The target is a STAS domain-containing protein from Streptomyces: MTPNPPPFTLTVETHASWCVVRVAGDLDYETCDELVDTVVARLTGCSDLDGPPSDLRLNFAELHSVDSMGLSALLMIRRRTDRAGVRLHLDERPGVLERLLDMTGTLGYLTAPCRHAAGHERPGTG

The starting design is a 65-residue minibinder: PSLRESYKRVRSITFSMAERDPELRGISKKKVQFVVDLYFAFIIERQNLSDEEIAEIFKKLLLNN

Co-folded model of the target and the binder:
């Protein structure tokens, strides 16, 4: 008998200007919506704080696995943080996540600087 | 709708289209699955897309080498 897989857990640490969400276990089809819902709730309001954070840190130190549906959740989160003007950080990425982001070419997008929701599309020359 | 519910709808539409459309003959089910998984999050923000619009978007993605 193999041991039971570790449970999926999210631990939220809320500070005045930043929020940390620690992701433990398997990020996949069964768990992706819990992560998205947790992040969206923090981005759209918090009864205990002055609006959304300036920075959202997803910490993956205890992430055991991630698949394509987990990647879809991260891409959705990136779009939501970008729309909200919140900087997204993917901290302590284990090898399984690094390989997925590299293989799919999504690391650059997921770690790029935030753009304003108002479409700050007036870059100067260069 | 939840991410899982939306995913199931998009996946169903795309796989059905890939099986029926002669222009997509020869594209493996693994490639169809990969494209759905990669682009799903970019599509979900376009609320109120019809099944036909979803199929057309993913057809272009599958054909775009």
């Amino acid at each position: 008998m193999t041991p039971n897989p570790p449970p999926f857990t999210l631990t939220v640490e809320t500070h005045a200007s930043w929020c940390v969400v620690r992701v433990a276990g398997d990020l996949d089809y069964e768990t992706c919506d819990e992560l998205v819902d947790t992040v969206v709730a923090r981005l759209t309001g918090c009864s205990d704080l002055d609006g959304p954070p300036s920075d959202l840190r997803l910490n993956f130190a205890e992430l055991h696995s991630v698949d394509s549906m987990g990647l879809s959740a991260l891409l959705m989160i990136r779009r939501r943080t970008d729309r909200a003007g919140v900087r997204l950080h993917l901290d302590e990425r284990p090898g399984v996540l690094e390989r997925l982001l590299d293989m799919t070419g999504t690391l650059g997008y997921l770690t790029a600087p935030c753009r304003h929701a108002a479409g700050h599309e007036r870059p100067g020359t260069g | 709708p939840s991410l899982r519910e939306s995913y199931k709808r998009v996946r169903s539409i795309t796989f059905s289209m890939a099986e029926r459309d002669p222009e997509l003959r020869g594209i493996s089910k693994k490639k169809v699955q990969f494209v759905v998984d990669l682009y799903f999050a970019f599509i979900i923000e376009r609320q109120n897309l019809s099944d036909e619009e979803i199929a057309e978007i993913f057809k272009k993605l599958l054909l775009n080498n």

The site is mostly helical. Binder helix 1 meets the target's loop residues Y29 and E30, along with C32, D33, M69 and A73, while binder helix 2 lies against target S72, L75, M76, R79 and R83. All structures and binding outcomes here are predictions from a modeled interface, not measurements. Each candidate is built on, and compared with, the best design so far, called the working design.

The first candidate is S2K/R4I/F42L. Binder S2 grazes target D33, and F42 rests on target R79 and Y109. R4 lies against target Y29, hydrogen-bonds to the E30 backbone and forms a salt bridge with D33. Put simply, the substitutions are predicted to make the binder hold much less tightly. No reliable pose emerges. Losing the polar contacts of R4 is a plausible cause, though its effect is not isolated.

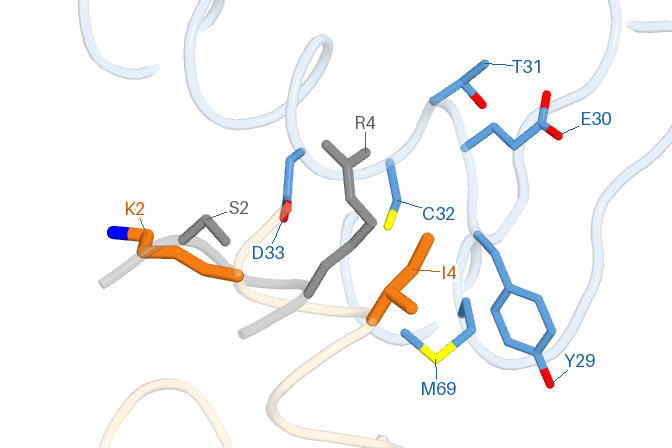
R4I and S2K near target Y29, E30 and D33, with old side chains in gray, new ones in orange and target residues in blue. In every panel, a dashed line is a polar contact in that particular model; the text follows the consensus of the predictions, so the two can differ.

In K8D/E45T/Q47E, the original K8 only brushes target Y29, E45 touches target R79 and pairs with R83, and loop residue Q47 has no steady partner. The resulting binder is predicted to be tighter and becomes the working design. D8 hydrogen-bonds to Y29 and packs against it, while T45 meets target L75. Binder D37, F40 and F42 gain contacts with target S68, S72 and T106, respectively. A carboxylate suits the tyrosine hydroxyl, and helix 2 appears to settle differently, but no single substitution can be credited.

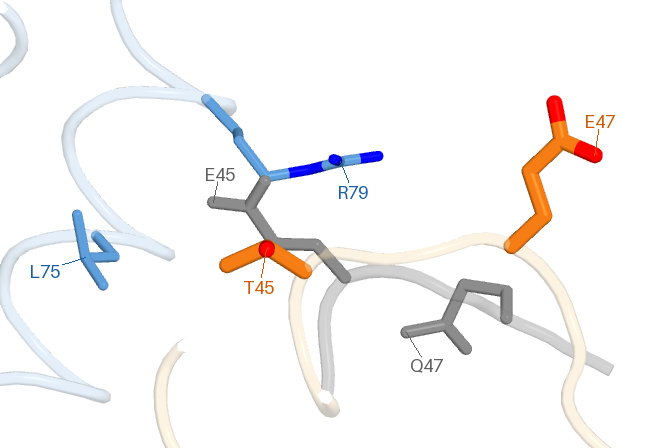
E45T and Q47E with target L75 and R79, the old binder overlaid on the new pose.

Y7T/D8V/F40S changes both helices. Binder Y7 lies against target Y29 and M69, D8 bonds to Y29, and F40 covers M69 and S72. The model indicates a greatly weakened interface. It cannot place the binder with confidence, probably because two aromatic rings and a hydrogen bond disappear together.

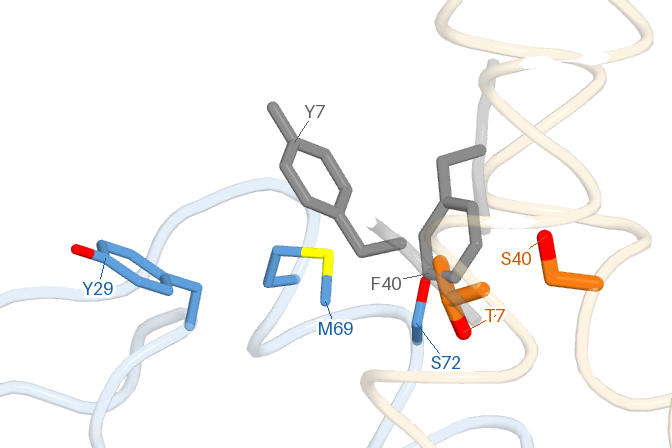
Y7T and F40S with target Y29, M69 and S72.

L3D replaces a helix 1 leucine that sits among target C32, V36, S72 and A73. This substitution sharply weakens predicted binding, and no dependable pose remains. Aspartate likely pays a high price for shedding water in this largely nonpolar patch, and target D33 may repel it.

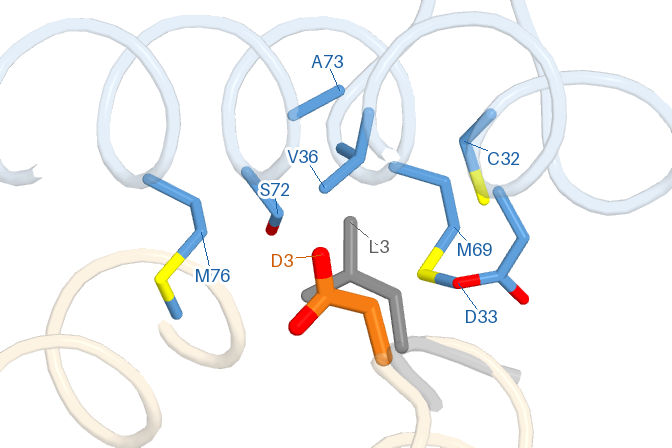
L3D overlaid on the earlier pose, with target C32, D33, V36 and A73.

L3N/Y7R alters the same leucine together with the tyrosine that rests on target Y29 and M69. In short, the binder is expected to stick far less tightly. Its placement is uncertain, so new contacts cannot be assigned. Both substitutions bring strongly polar groups to packing positions, which may explain the loss.

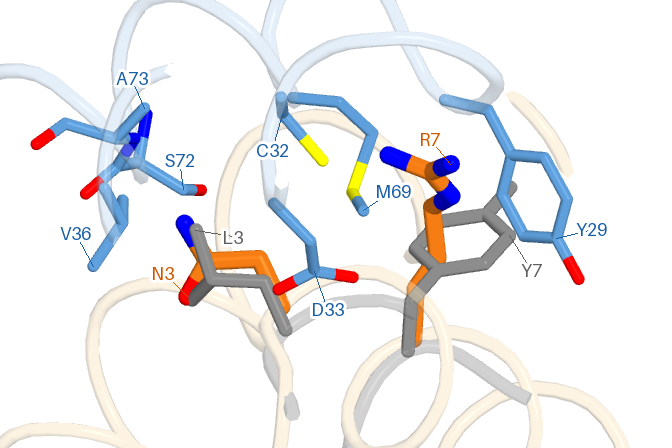
L3N and Y7R overlaid on the earlier pose, with target Y29, C32, M69 and A73.

L3V/T45Q shortens the leucine beside target C32 and A73 and lengthens the helix 2 residue touching target L75. The result is a looser predicted binder than the working design, with no trustworthy pose. Valine stays hydrophobic but has less reach and favors helices less than leucine, a possible cause that this pair does not isolate.

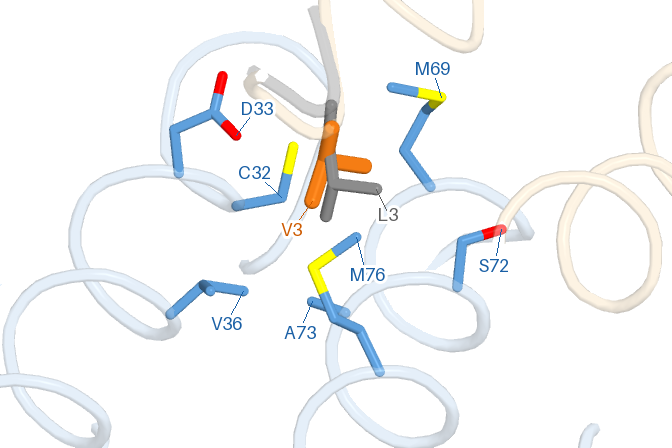
L3V with target C32, V36, S72 and A73.

R4E/D8H replaces the arginine that engages target Y29, E30 and D33 and the aspartate bonded to Y29. According to the model, the interface becomes much weaker. No clear binding arrangement is found. Glutamate would face the acidic E30 and D33, so repulsion is likely, and histidine may not reproduce the bond made by D8.

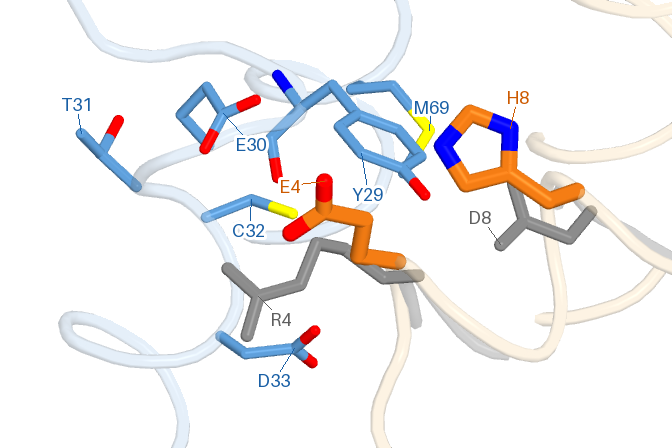
R4E and D8H overlaid on the earlier pose, with target Y29, E30 and D33.

R4H/A41T changes the arginine paired with target D33 and a helix 2 alanine lying against target L71 and S72. Together the substitutions weaken computed binding. H4 hydrogen-bonds to the target Y29 backbone but lacks the salt bridge, while T41 bonds to target S72 and the S68 backbone. Elsewhere, binder D8 and D37 lose their hydrogen bonds and F42 leaves target T106. The new bonds apparently do not repay these losses.

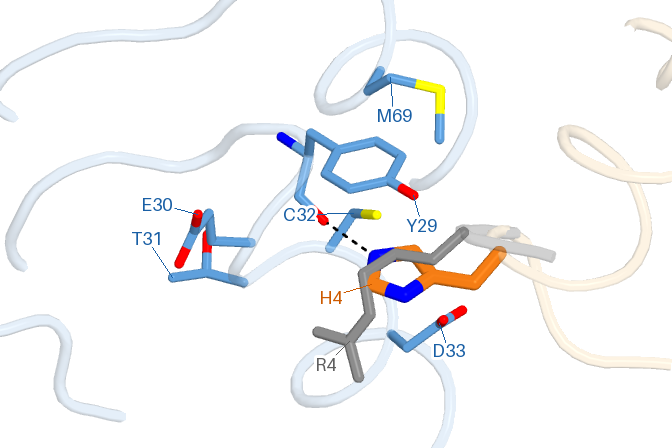
R4H with target Y29, E30 and D33.

D8F exchanges the aspartate hydrogen-bonded to target Y29 for an aromatic ring. Put plainly, the binder is predicted to hold much less tightly, and its pose is unresolved. Phenylalanine cannot make that bond. However, the starting design docks without it, so the ring's bulk or nonpolar character probably adds to the penalty.

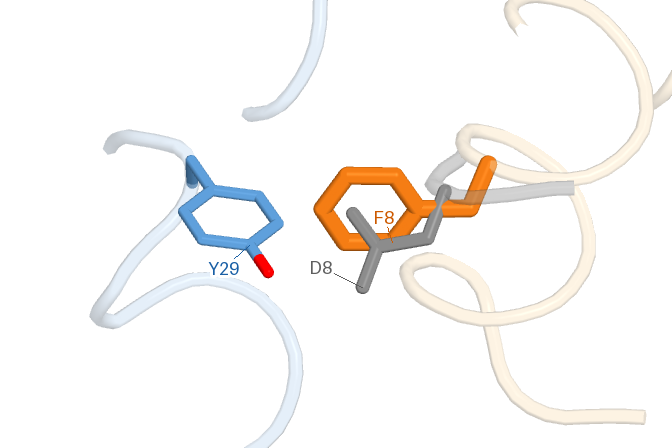
D8F with target Y29.

A41P replaces the alanine that contacts target L71 and S72. This candidate is a much tighter predicted binder and becomes the working design. P41 keeps both contacts and adds target S68. Proline often disrupts helices, but here its compact ring seems to fill space against the target helix, and its rigid backbone may favor the bound shape.

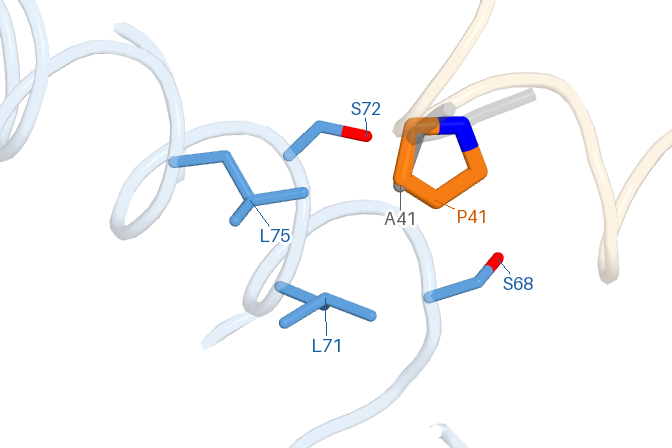
A41P with target S68, L71, S72 and L75.

Next is R4K/T45Q. In the working design, R4 bonds to the backbones of target Y29 and E30 and pairs with D33, while T45 now touches target R79. The model reports a stronger interface, and both substitutions are carried forward. K4 stays against Y29 and forms its salt bridge with E30 instead, Q45 lies on target L75, and binder L3 gains target M76. Lysine may suit the geometry of this acidic patch, although either substitution could supply the gain.

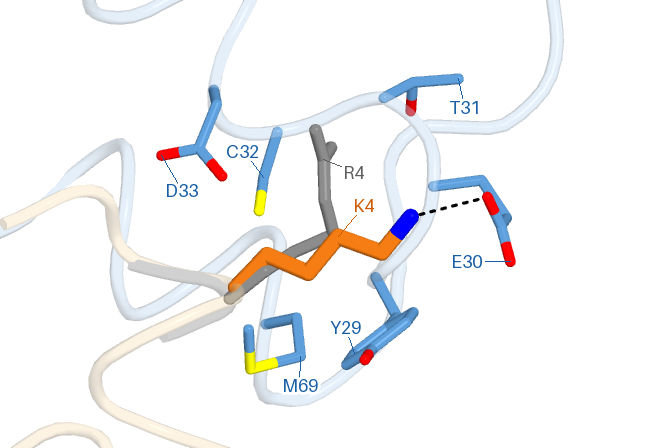
R4K with target Y29, E30 and D33.

Y7V removes the helix 1 ring that lies against target Y29 and M69. The substitution greatly weakens predicted binding. V7 still reaches both residues and binder K4 gains packing against target E30, but L3 loses target M76 and E47 loses a salt bridge it has acquired with target R83. Valine presumably covers too little surface to seat the binder as tyrosine does.

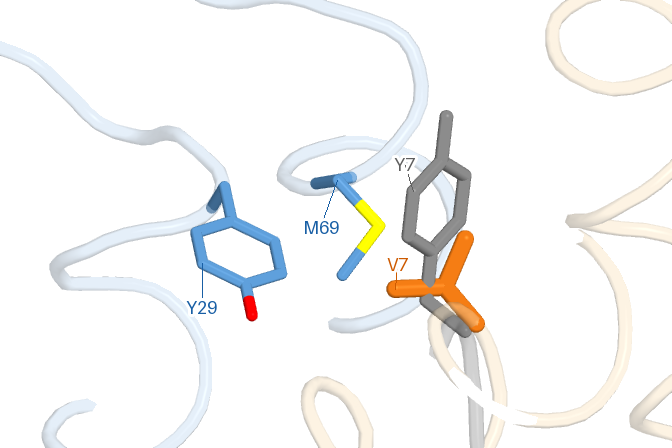
Y7V with target Y29 and M69.

F42S replaces the helix 2 phenylalanine resting on target L75 and T106. In brief, the binder is expected to stick less tightly. S42 makes no lasting contact, and neighboring P41 loses target S72. Serine is probably too small and polar to stand in for the ring.

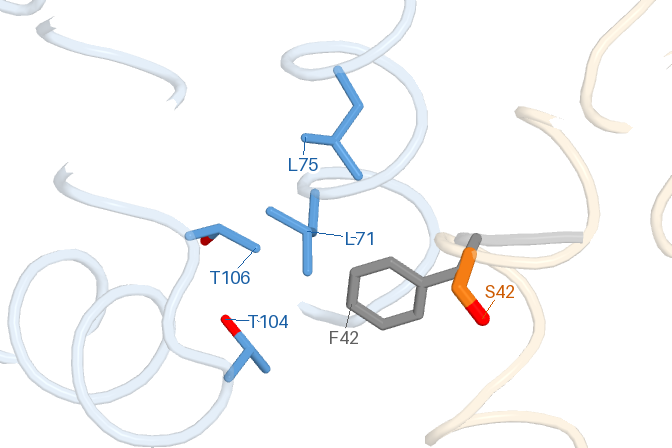
F42S with target L71, L75, T104 and T106.

D8K/P41T/Q45E changes the aspartate bonded to target Y29, the proline against target S68, L71 and S72, and the glutamine on target L75. The resulting binder is computed to be far looser than the working design and has no reliable pose. K8 and E45 both occur in the starting design, so the loss may reflect several favorable contacts being surrendered at once.

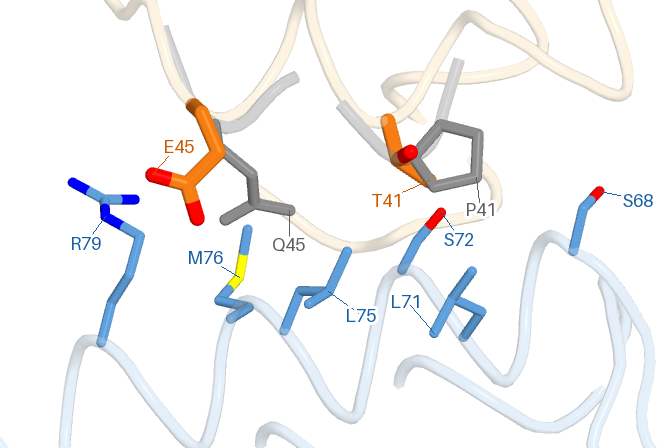
P41T and Q45E overlaid on the earlier pose, with target S68, L71, L75 and R79.

Y7I/P41N replaces the tyrosine on target Y29 and M69 and the proline on target S68, L71 and S72. The model gives a much weaker interface. I7 retains both partners, N41 touches target L75 in place of S68, and binder F42 loses target L75 and T106. Isoleucine may share valine's shortcomings at position 7, while asparagine may shift helix 2.

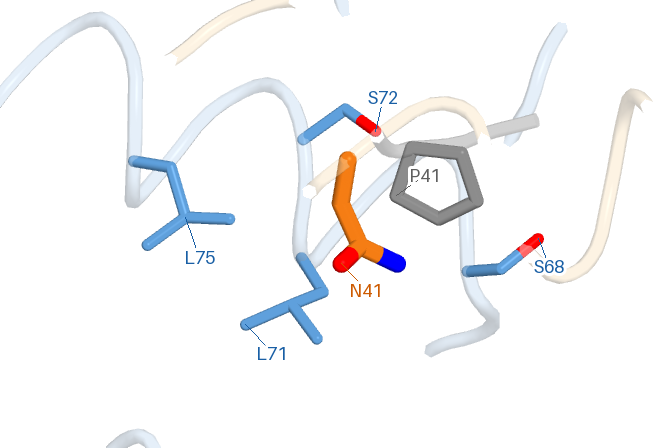
P41N with target S68, L71, S72 and L75.

In K4R/K31Y/Q45R, the original K4 pairs with target E30, K31 in helix 2 has no steady target contact, and Q45 touches target L75. These substitutions markedly weaken predicted binding. R4 bonds to the target Y29 and E30 backbones without a salt bridge, and Y31 remains unengaged. R45 reaches target L75 and Y109 but lies close to R79. Repulsion there and the missing salt bridge are both plausible contributors.

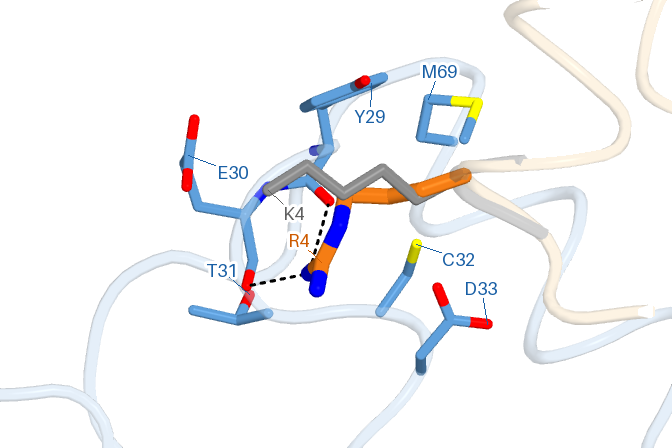
K4R with target Y29, E30 and D33.

F40Y adds a hydroxyl to the helix 2 ring that covers target M69 and S72. Put simply, the binder is predicted to hold far less tightly. Y40 keeps both contacts, although binder L3 loses target M76. The hydroxyl may be poorly accommodated, but the contacts do not explain so large an effect.

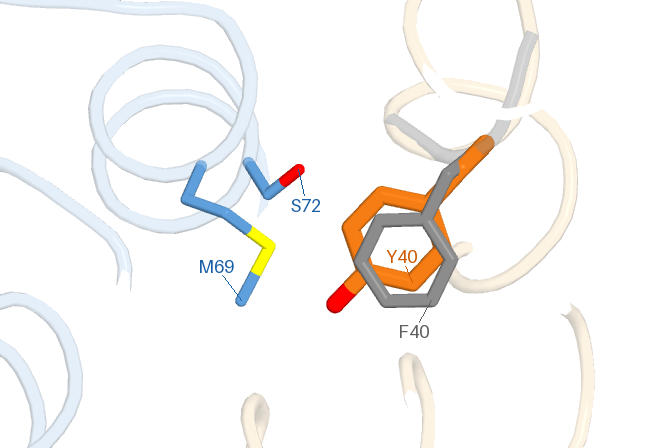
F40Y with target M69 and S72.

L3W/P41T enlarges the leucine among target C32, S72, A73 and M76 and replaces the proline beside target S68, L71 and S72. The result is a much looser predicted binder than the working design. No convincing pose is obtained. Tryptophan may be too large for the leucine's space, and losing the proline ring probably adds to the cost.

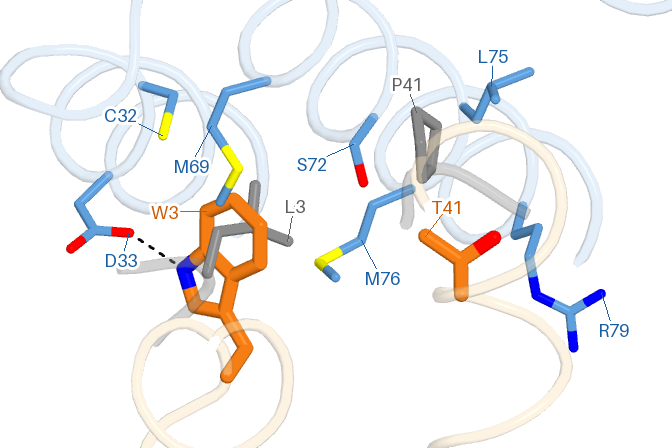
L3W and P41T with target C32, M69, S72 and M76.

The best design overall carries R4K/K8D/A41P/E45Q/Q47E relative to the start. It has a confidently modeled interface and is predicted to bind far more tightly than the starting design.

Its sequence is: PSLKESYDRVRSITFSMAERDPELRGISKKKVQFVVDLYFPFIIQRENLSDEEIAEIFKKLLLNN

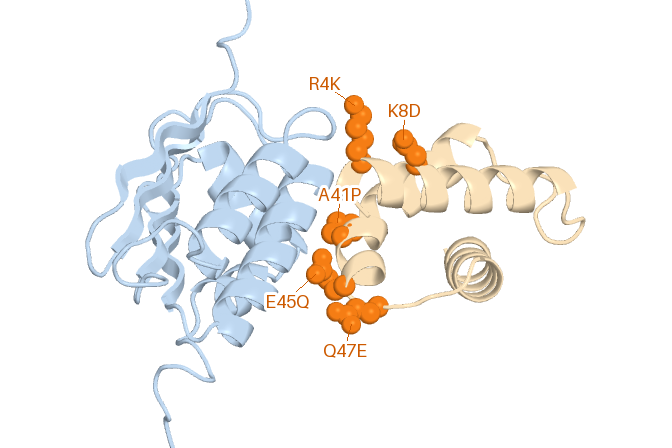
The whole final complex, with the target in pale blue, the binder in pale orange and side chains that differ from the start as orange spheres.

On binder helix 1, the predictions favor a medium-sized hydrophobic residue, L3, against target C32, S72, A73 and M76, and a positive charge, K4, beside target E30 and D33. They also favor the aromatic Y7 on target Y29 and M69 and a small hydrogen-bond acceptor, D8, for Y29.

On helix 2, they favor the nonpolar ring of F40 on target M69 and S72, the compact P41 on S68, L71 and S72, and the bulky F42 on L75 and T106. Binder D37 adds a backbone hydrogen bond with target S68. A neutral Q45 on target L75 and an acidic loop residue, E47, paired with target R79 and R83 complete the interface, although neither is tested alone.

The clearest things to avoid, judging from single substitutions in the model, are aspartate at binder position 3, valine at 7, phenylalanine at 8, tyrosine at 40 and, with a smaller penalty, serine at 42. With less certainty, the combined substitutions also argue against resizing L3, removing the positive charge at 4, replacing P41 with a polar residue, or placing a positive charge at 45 beside target R79.